Engineer: The target is a protein-tyrosine-phosphatase from Sauria, possibly one domain of it: KSTGEKEENVKKNRYKDILPFDHSRVKLTLKTPPQDSDYINANFIKGVHGPKAYVATQGPLANTVIDFWRMIWEYNVAVSTYLKPKTGCFLIS

The starting design is a 63-residue minibinder: MRVFIFIFEINGVPFLIIIVQTDDSEEEVTENVEDYFREKVKGSDDAEDADDFTLTIFEREVR

Structure prediction before any mutation:
Amino acid sequence: KSTGEKEENVKKNRYKDILPFDHSRVKLTLKTPPQDSDYINANFIKGVHGPKAYVATQGPLANTVIDFWRMIWEYNVAVSTYLKPKTGCFLIS
Amino acid sequence: MRVFIFIFEINGVPFLIIIVQTDDSEEEVTENVEDYFREKVKGSDDAEDADDFTLTIFEREVR
């Protein structure tokens, strides 16, 4: 039973059968009360020149958008490429 | 170093977003993203039954 299939995480997945691979899933470790879970539907992908060059994640849901930004902040994901358009392809929920 | 953003949609819903910041070549990035996408959706009833996949790619050079 994968982490994404756990009861507390089921609502955090856009599709029930598109889940993070446990071996490379992104774990949220910084506390942002009231959030206390490390789960997000996201994986790291190894690149040729680095082990965390790629972050793959589902399009955020209304109930996961805070966790999405937790990930961006914790792992310094290239958020400058998303600096405002008011609505962009990357923020479709 | 470049940043790529791949947005995969099914019926207008963004189900997968891949954000890449790397010195890998465009060919290496594309292959790696395609391999990941295929593995991610393999065997998924929701993804395999979709009538339309749309891919949008954003690229920006950093520094």

How does it sit?

Analyst: All structures and binding effects here are computed predictions, not measurements. The binder's second strand pairs with the target backbone at Ala53, Val55, Thr57 and Gly59. Its helix covers target Phe21, Ile45 and Tyr54, while its loops reach target Asp17, Val48 and His49. Each step modifies the best design so far.

Engineer: Binder Val20 touches target Tyr54, Tyr36 covers a patch around target Phe21 and Ile45 while hydrogen-bonding to Asn43, and Asp45 has a backbone bond to target Asp17. What does Val20→Ala + Tyr36→Arg + Asp45→Glu do?

Analyst: It is predicted to diminish binding. Ala20 keeps its contact, Glu45 has no stable partner, and Arg36 retains only target Ile45. Losing the aromatic cover may be the main cost.

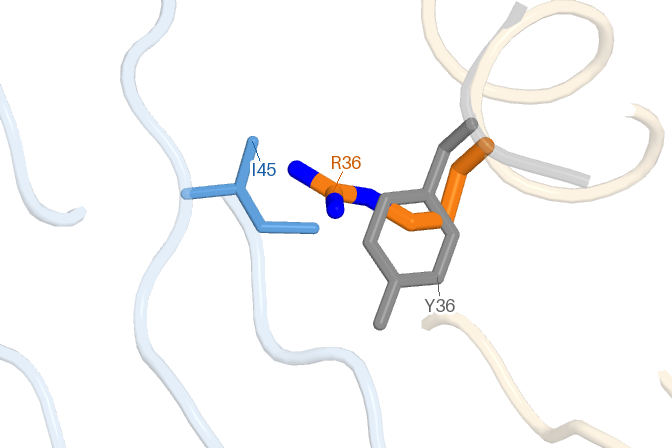
Tyr36→Arg near target Ile45, with the old binder overlaid on the new pose, the old side chain gray, the new orange and the target blue. Each close-up shows one of several predicted models, with close polar atoms joined by dashes; the text counts only contacts that most of the models share.

Engineer: And Ile7→Val + Glu9→Lys + Ile17→Thr + Ile19→Lys? Ile7 touches target Phe90, Glu9 has no regular partner, and Ile17 and Ile19 pair with target Thr57 and Val55.

Analyst: That variant is far less likely to bind, by the model, and has no reliable placement. A charge beside hydrophobic target Val77 could be responsible.

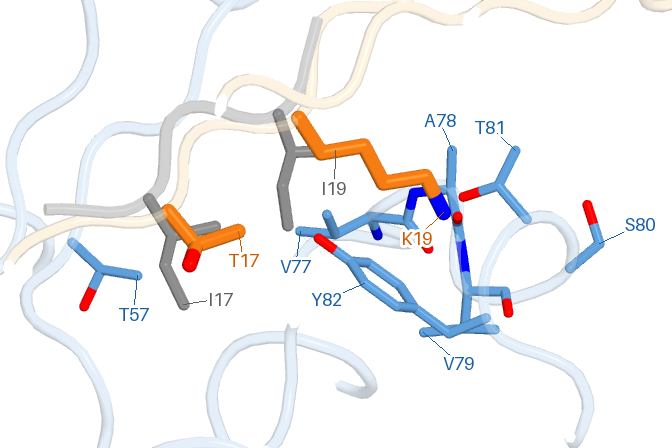
Ile19→Lys and Ile17→Thr overlaid on the earlier pose, near target Thr57 and Val77.

Engineer: What about Ile17→Lys + Asn32→Ser + Val33→Glu + Ser44→Gly? Besides Ile17's strand pairing, Asn32 and Val33 rest on target Tyr54, and Ser44 hydrogen-bonds to target Asp17.

Analyst: Predicted binding diminishes sharply, and no dependable complex emerges. Replacing two hydrophobic interface residues with charges plausibly disrupts packing.

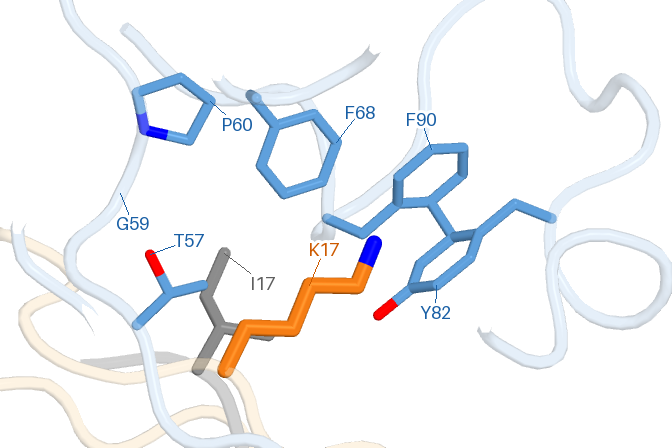
Ile17→Lys overlaid on the earlier pose, near target Thr57 and Phe68.

Engineer: Take Ile17→Tyr + Asp24→Ser + Tyr36→Phe + Glu39→Asp. Alongside the Ile17 and Tyr36 contacts, Asp24 hydrogen-bonds to target Val48, His49 and Tyr54, and Glu39 touches target Phe21.

Analyst: By the model, this is much less likely to bind. Tyr17 still pairs, but Ser24 and Phe36 lose their predecessors' hydrogen bonds, and Asp39 only grazes target Phe21. Those polar anchors probably matter.

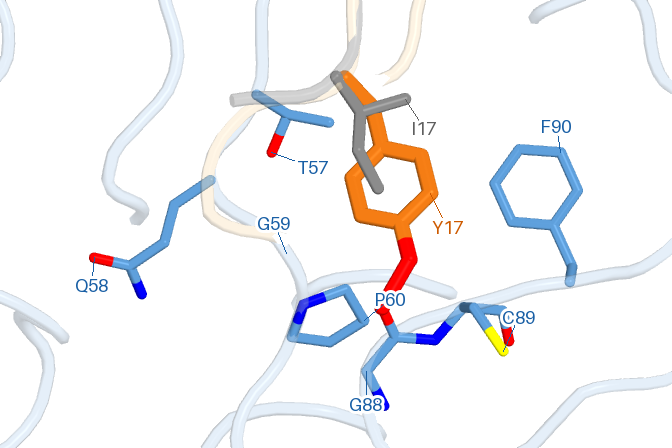
Ile17→Tyr near target Thr57, Gly59 and Cys89.

Engineer: Phe15 lies against target Tyr15 and Ile18, and Glu28 against target Val48. How does Phe15→Met + Glu28→Thr fare?

Analyst: The pair is predicted to diminish binding. Met15 keeps both partners, but Thr28 loses contact and binder Asp24 loses its bonds to the target backbone, suggesting a looser hold on that loop.

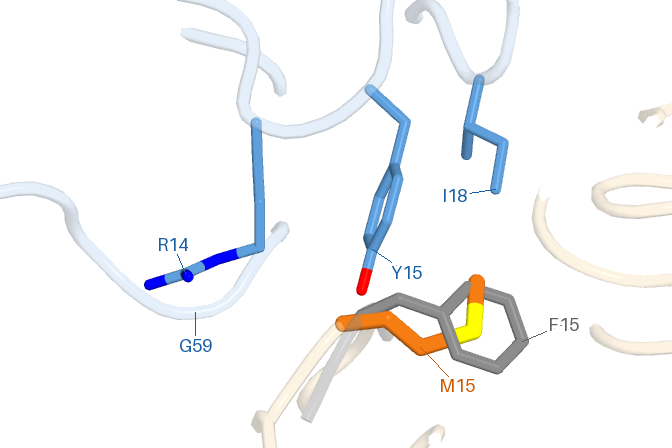
Phe15→Met beside target Tyr15 and Ile18.

Engineer: What of Ile18→Phe + Asp24→Gln + Glu28→Phe? Ile18 sits on target Ile45 and Ala56, and the other two meet target Val48.

Analyst: Binding becomes far less likely, by the model, with no trustworthy pose. Phenylalanine may crowd the space at position 18, or glutamine may fail to replace the aspartate's bonds.

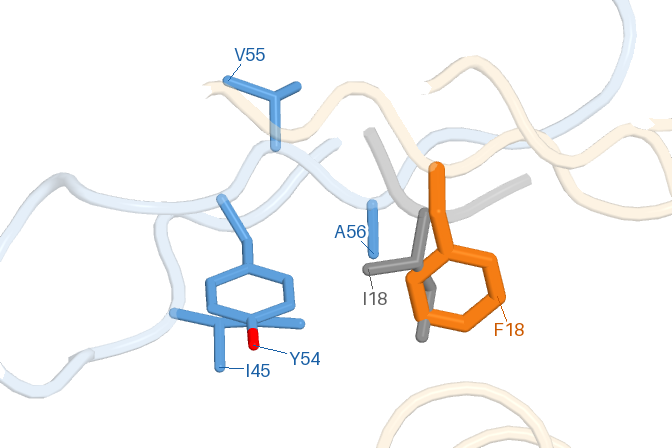
Ile18→Phe near target Ile45, Tyr54 and Ala56.

Engineer: Ile19 and Gln21 pair with target Val55 and Ala53, and Glu39 meets target Phe21. What happens with Ile19→Val + Gln21→Phe + Glu39→Pro?

Analyst: They are predicted to diminish binding greatly. The placement is uncertain, so contacts offer no explanation, though proline could distort the helix.

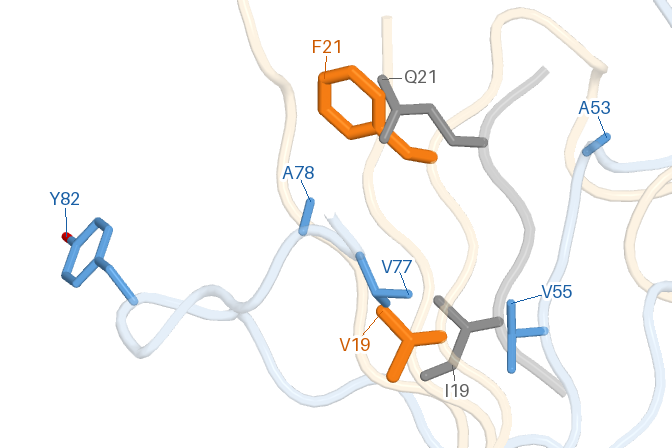
Ile19→Val and Gln21→Phe near target Ala53, Val55 and Ala78.

Engineer: And Glu28→Met + Val29→Lys + Ser44→Gln, where the originals contact target Val48, Tyr54 and Asp17 respectively?

Analyst: This design is much less likely to bind, by the model, and finds no convincing position. Lysine may be a poor replacement for valine's compact hydrophobic contact.

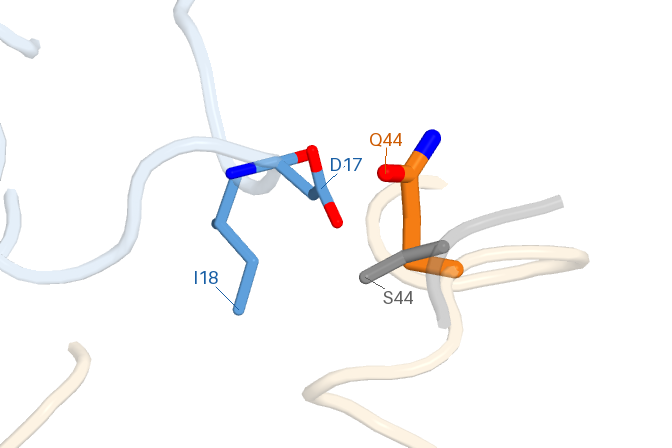
Ser44→Gln near target Asp17 and Ile18.

Engineer: Consider Ile7→Leu + Glu28→Leu + Lys40→Ser. The first two touch target Phe90 and Val48. Lys40 lies across target Ile18 and Phe21, hydrogen-bonding to target Leu19 and Asn43.

Analyst: Predicted binding diminishes. Leu7 disengages, Leu28 makes only glancing contact, and Ser40 loses both hydrogen bonds. Serine is probably too short to span that site.

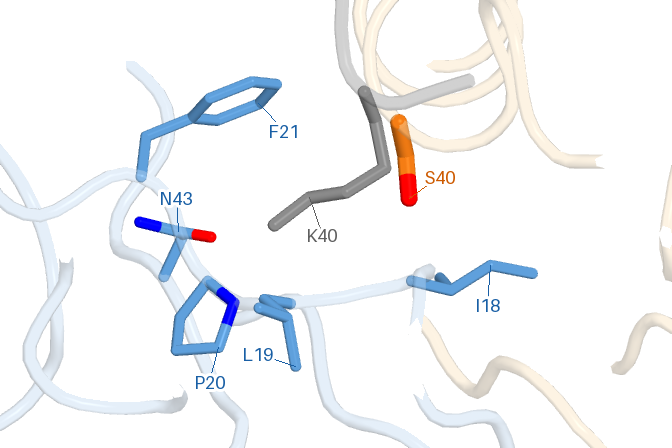
Lys40→Ser near target Leu19, Phe21 and Asn43.

Engineer: Leu16 skims the target from Ala56 to Gly59, and Val29 meets target Tyr54. What does Leu16→Met + Val29→Arg give?

Analyst: A design less likely to bind, by the model. Met16 stays peripheral and Arg29 scarcely reaches target Tyr54. As with lysine, a long charged residue seems ill suited there.

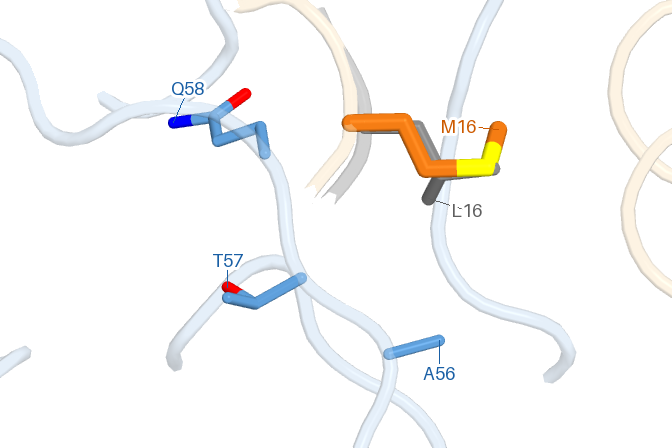
Leu16→Met beside target Ala56, Thr57 and Gln58.

Engineer: Val13 touches target Arg14, and Val20 target Tyr54. How about Val13→Asp + Val20→Ala?

Analyst: This step is predicted to boost binding, and both substitutions carry forward. Asp13 forms a salt bridge with target Arg14 and a hydrogen bond with target Tyr15, while Ala20 keeps its contact. Charge pairing is a plausible reason, although neither change is isolated.

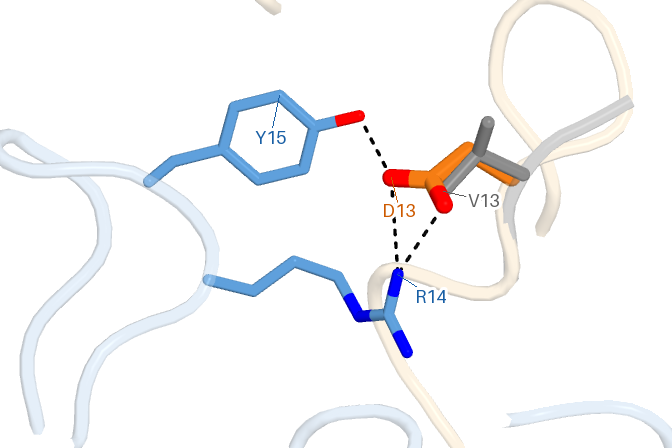
Val13→Asp beside target Arg14 and Tyr15.

Engineer: Then Asp13→Glu + Gln21→Val + Lys40→Gln + Glu48→Lys? Asp13 and Lys40 hold the bonds described, Gln21 touches target Ala78, and Glu48 has no lasting contact.

Analyst: The set is predicted to diminish binding. Glu13 keeps the salt bridge but loses target Tyr15, Val21 pairs with target Ala53, and Lys48 stays free. Gln40 loses target Phe21 and Asn43, again suggesting that lysine fits better.

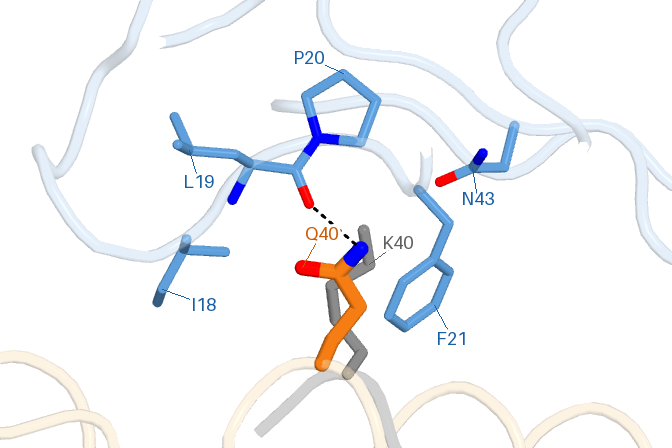
Lys40→Gln near target Ile18, Leu19 and Asn43.

Engineer: What follows from Pro14→Val + Ser25→Thr + Asn32→Ile + Phe58→Tyr? Pro14 meets target Arg14 and Gly59, Asn32 hydrogen-bonds to target Tyr54, and the others lack stable contacts.

Analyst: The result is more likely to bind, by the model, and becomes the best design so far. Val14 adds a backbone hydrogen bond to target Arg14, Ile32 rests on target Gly47 and Tyr54, and the others remain unengaged. Freeing the strand from proline's constraint and adding hydrophobic packing may both help.

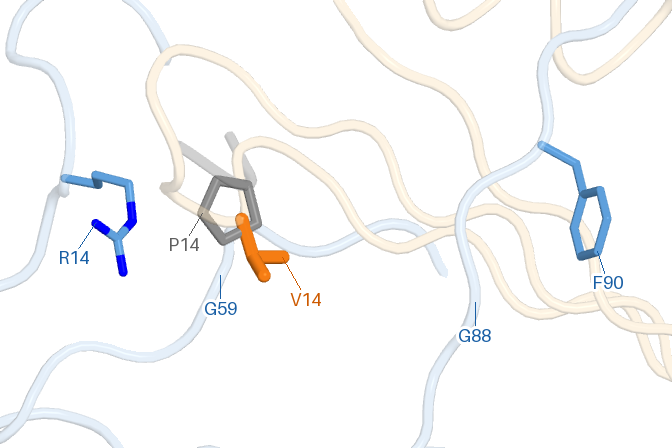
Pro14→Val near target Arg14 and Gly59.

Engineer: Gln21 now bonds to target Ala53 and Ala78, while Asp23 and Ala47 brush target His49 and Ile18. What about Gln21→Arg + Asp23→Arg + Ala47→Tyr?

Analyst: Together they are predicted to boost binding, and all are kept. Arg21 retains only the strand pairing, and Arg23 remains marginal. Tyr47 covers target Tyr15 and Ile18, and binder Asp46 no longer sits close to target Asp17. More packing and less repulsion could explain the gain.

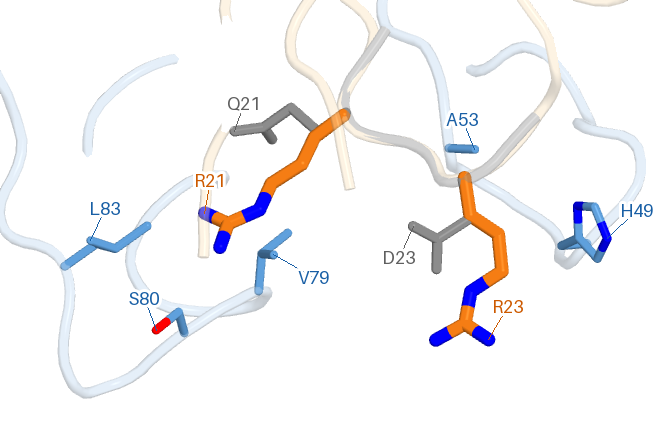
Gln21→Arg and Asp23→Arg near target His49 and Ala53, with the old binder overlaid on the new pose.

Engineer: And Ile17→Leu + Ile19→Thr + Glu28→Asp + Tyr58→Phe? The isoleucines pair with target Thr57 and Val55, Glu28 touches target Val48, and Tyr58 is unengaged.

Analyst: Predicted binding is about unchanged, so these are not kept. Both pairings and the target Val48 contact survive. Leu17, Thr19 and Phe58 gain target Phe68, Ala78 and Tyr82 respectively, perhaps offset by lost bonds to the backbone of target Ala53 and His49.

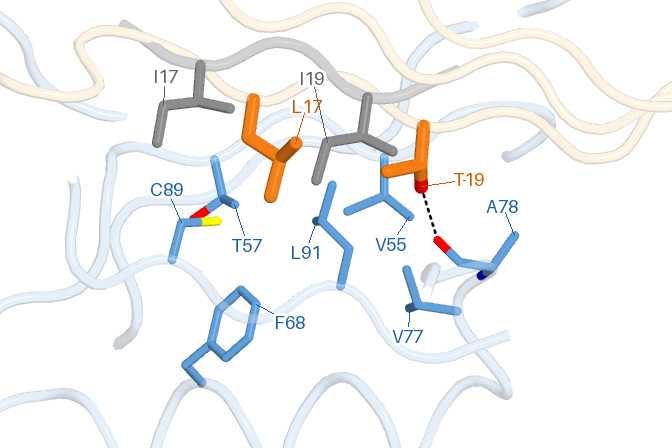
Ile17→Leu and Ile19→Thr near target Val55, Thr57, Phe68 and Ala78.

Engineer: Ile5 grazes target Phe90, and Ile17 pairs with target Thr57. What does Ile5→Val + Ile17→Ser do?

Analyst: The variant is about as likely to bind, by the model, and is not adopted. Val5 brushes target Leu83, and Ser17 keeps the backbone bond, which apparently needs no large side chain. Binder Asp13 loses its salt bridge, so that may not be indispensable.

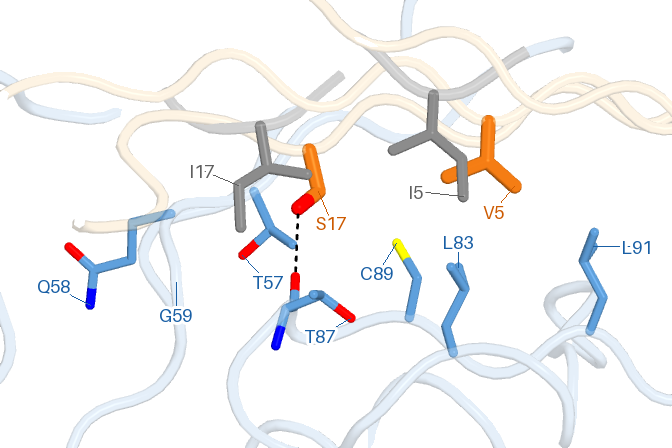
Ile17→Ser and Ile5→Val near target Thr57 and Leu83.

Engineer: Take Asp13→Tyr + Asp24→Leu + Glu39→Thr + Tyr47→Asn. In order, the originals engage the target's Arg14, Val48 loop, Phe21, and Tyr15 with Ile18.

Analyst: That is predicted to diminish binding severely, leaving no reliable arrangement. It probably removes too many anchors at once.

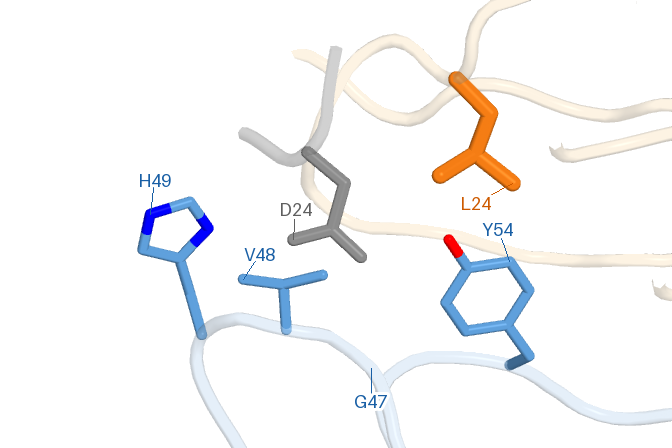
Asp24→Leu overlaid on the earlier pose, near target Val48, His49 and Tyr54.

Engineer: How about Arg21→Trp + Arg23→Ser + Glu39→Val + Arg60→Tyr? Arg21 pairs with target Ala53, Arg23 brushes target His49, Glu39 meets target Phe21, and Arg60 has no regular partner.

Analyst: It is far less likely to bind, by the model. Those contacts persist, and Trp21 and Tyr60 even add packing. However, the Asp13 salt bridge and some strand packing disappear, and binder Asp46 again approaches target Asp17. These shifts may contribute, but do not clearly explain so large a drop.

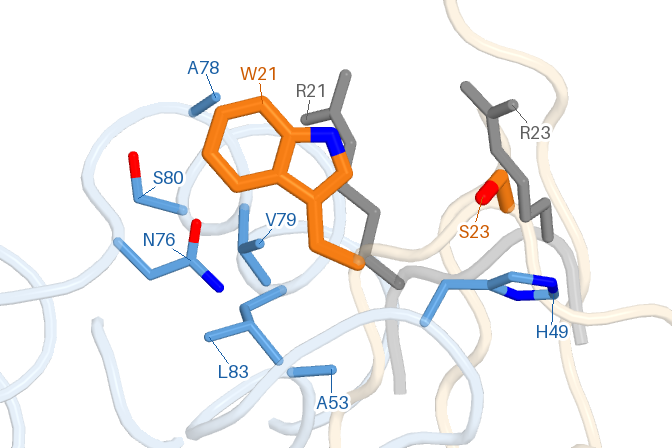
Arg21→Trp and Arg23→Ser near target His49, Asn76 and Ala78.

Engineer: Which design is best overall?

Analyst: The one carrying Val13→Asp + Pro14→Val + Val20→Ala + Gln21→Arg + Asp23→Arg + Ser25→Thr + Asn32→Ile + Ala47→Tyr + Phe58→Tyr. By the model, it has a confident interface and is far more likely to bind than the start.

Its sequence is: MRVFIFIFEINGDVFLIIIARTRDTEEEVTEIVEDYFREKVKGSDDYEDADDFTLTIYEREVR

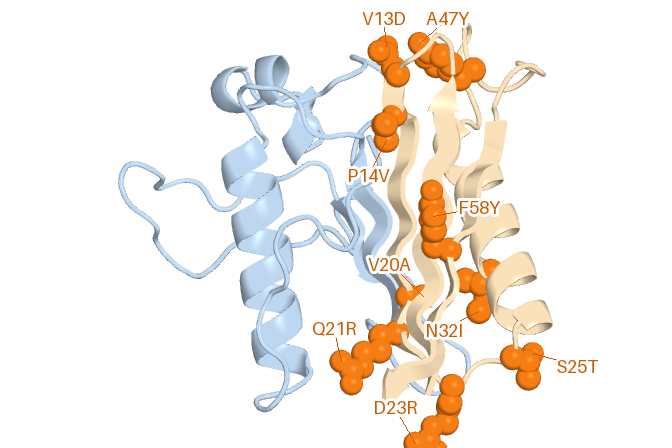
The whole final complex, with the target pale blue, the binder pale orange and side chains that differ from the start as orange spheres.

Engineer: What does this target want from a binder?

Analyst: The predictions favor a strand whose positions 14, 17, 19 and 21 pair with the target backbone, with hydrophobic Phe15 and Ile18 packed alongside. They favor nonpolar binder residues at 20, 29, 32 and 33 around target Tyr54, aspartate at 13 facing target Arg14, and tyrosine at 47 over target Tyr15 and Ile18.

They also favor keeping binder Asp24, Tyr36, Lys40 and Ser44 for their hydrogen bonds, Glu39 against target Phe21, and an acidic residue at 28. Binder positions 17 and 19 tolerate some small polar replacements. Avoid lysine at either, positive charge at 29, aromatics at 21 and proline in the helix. Because the substitutions come in groups, each preference remains an inference.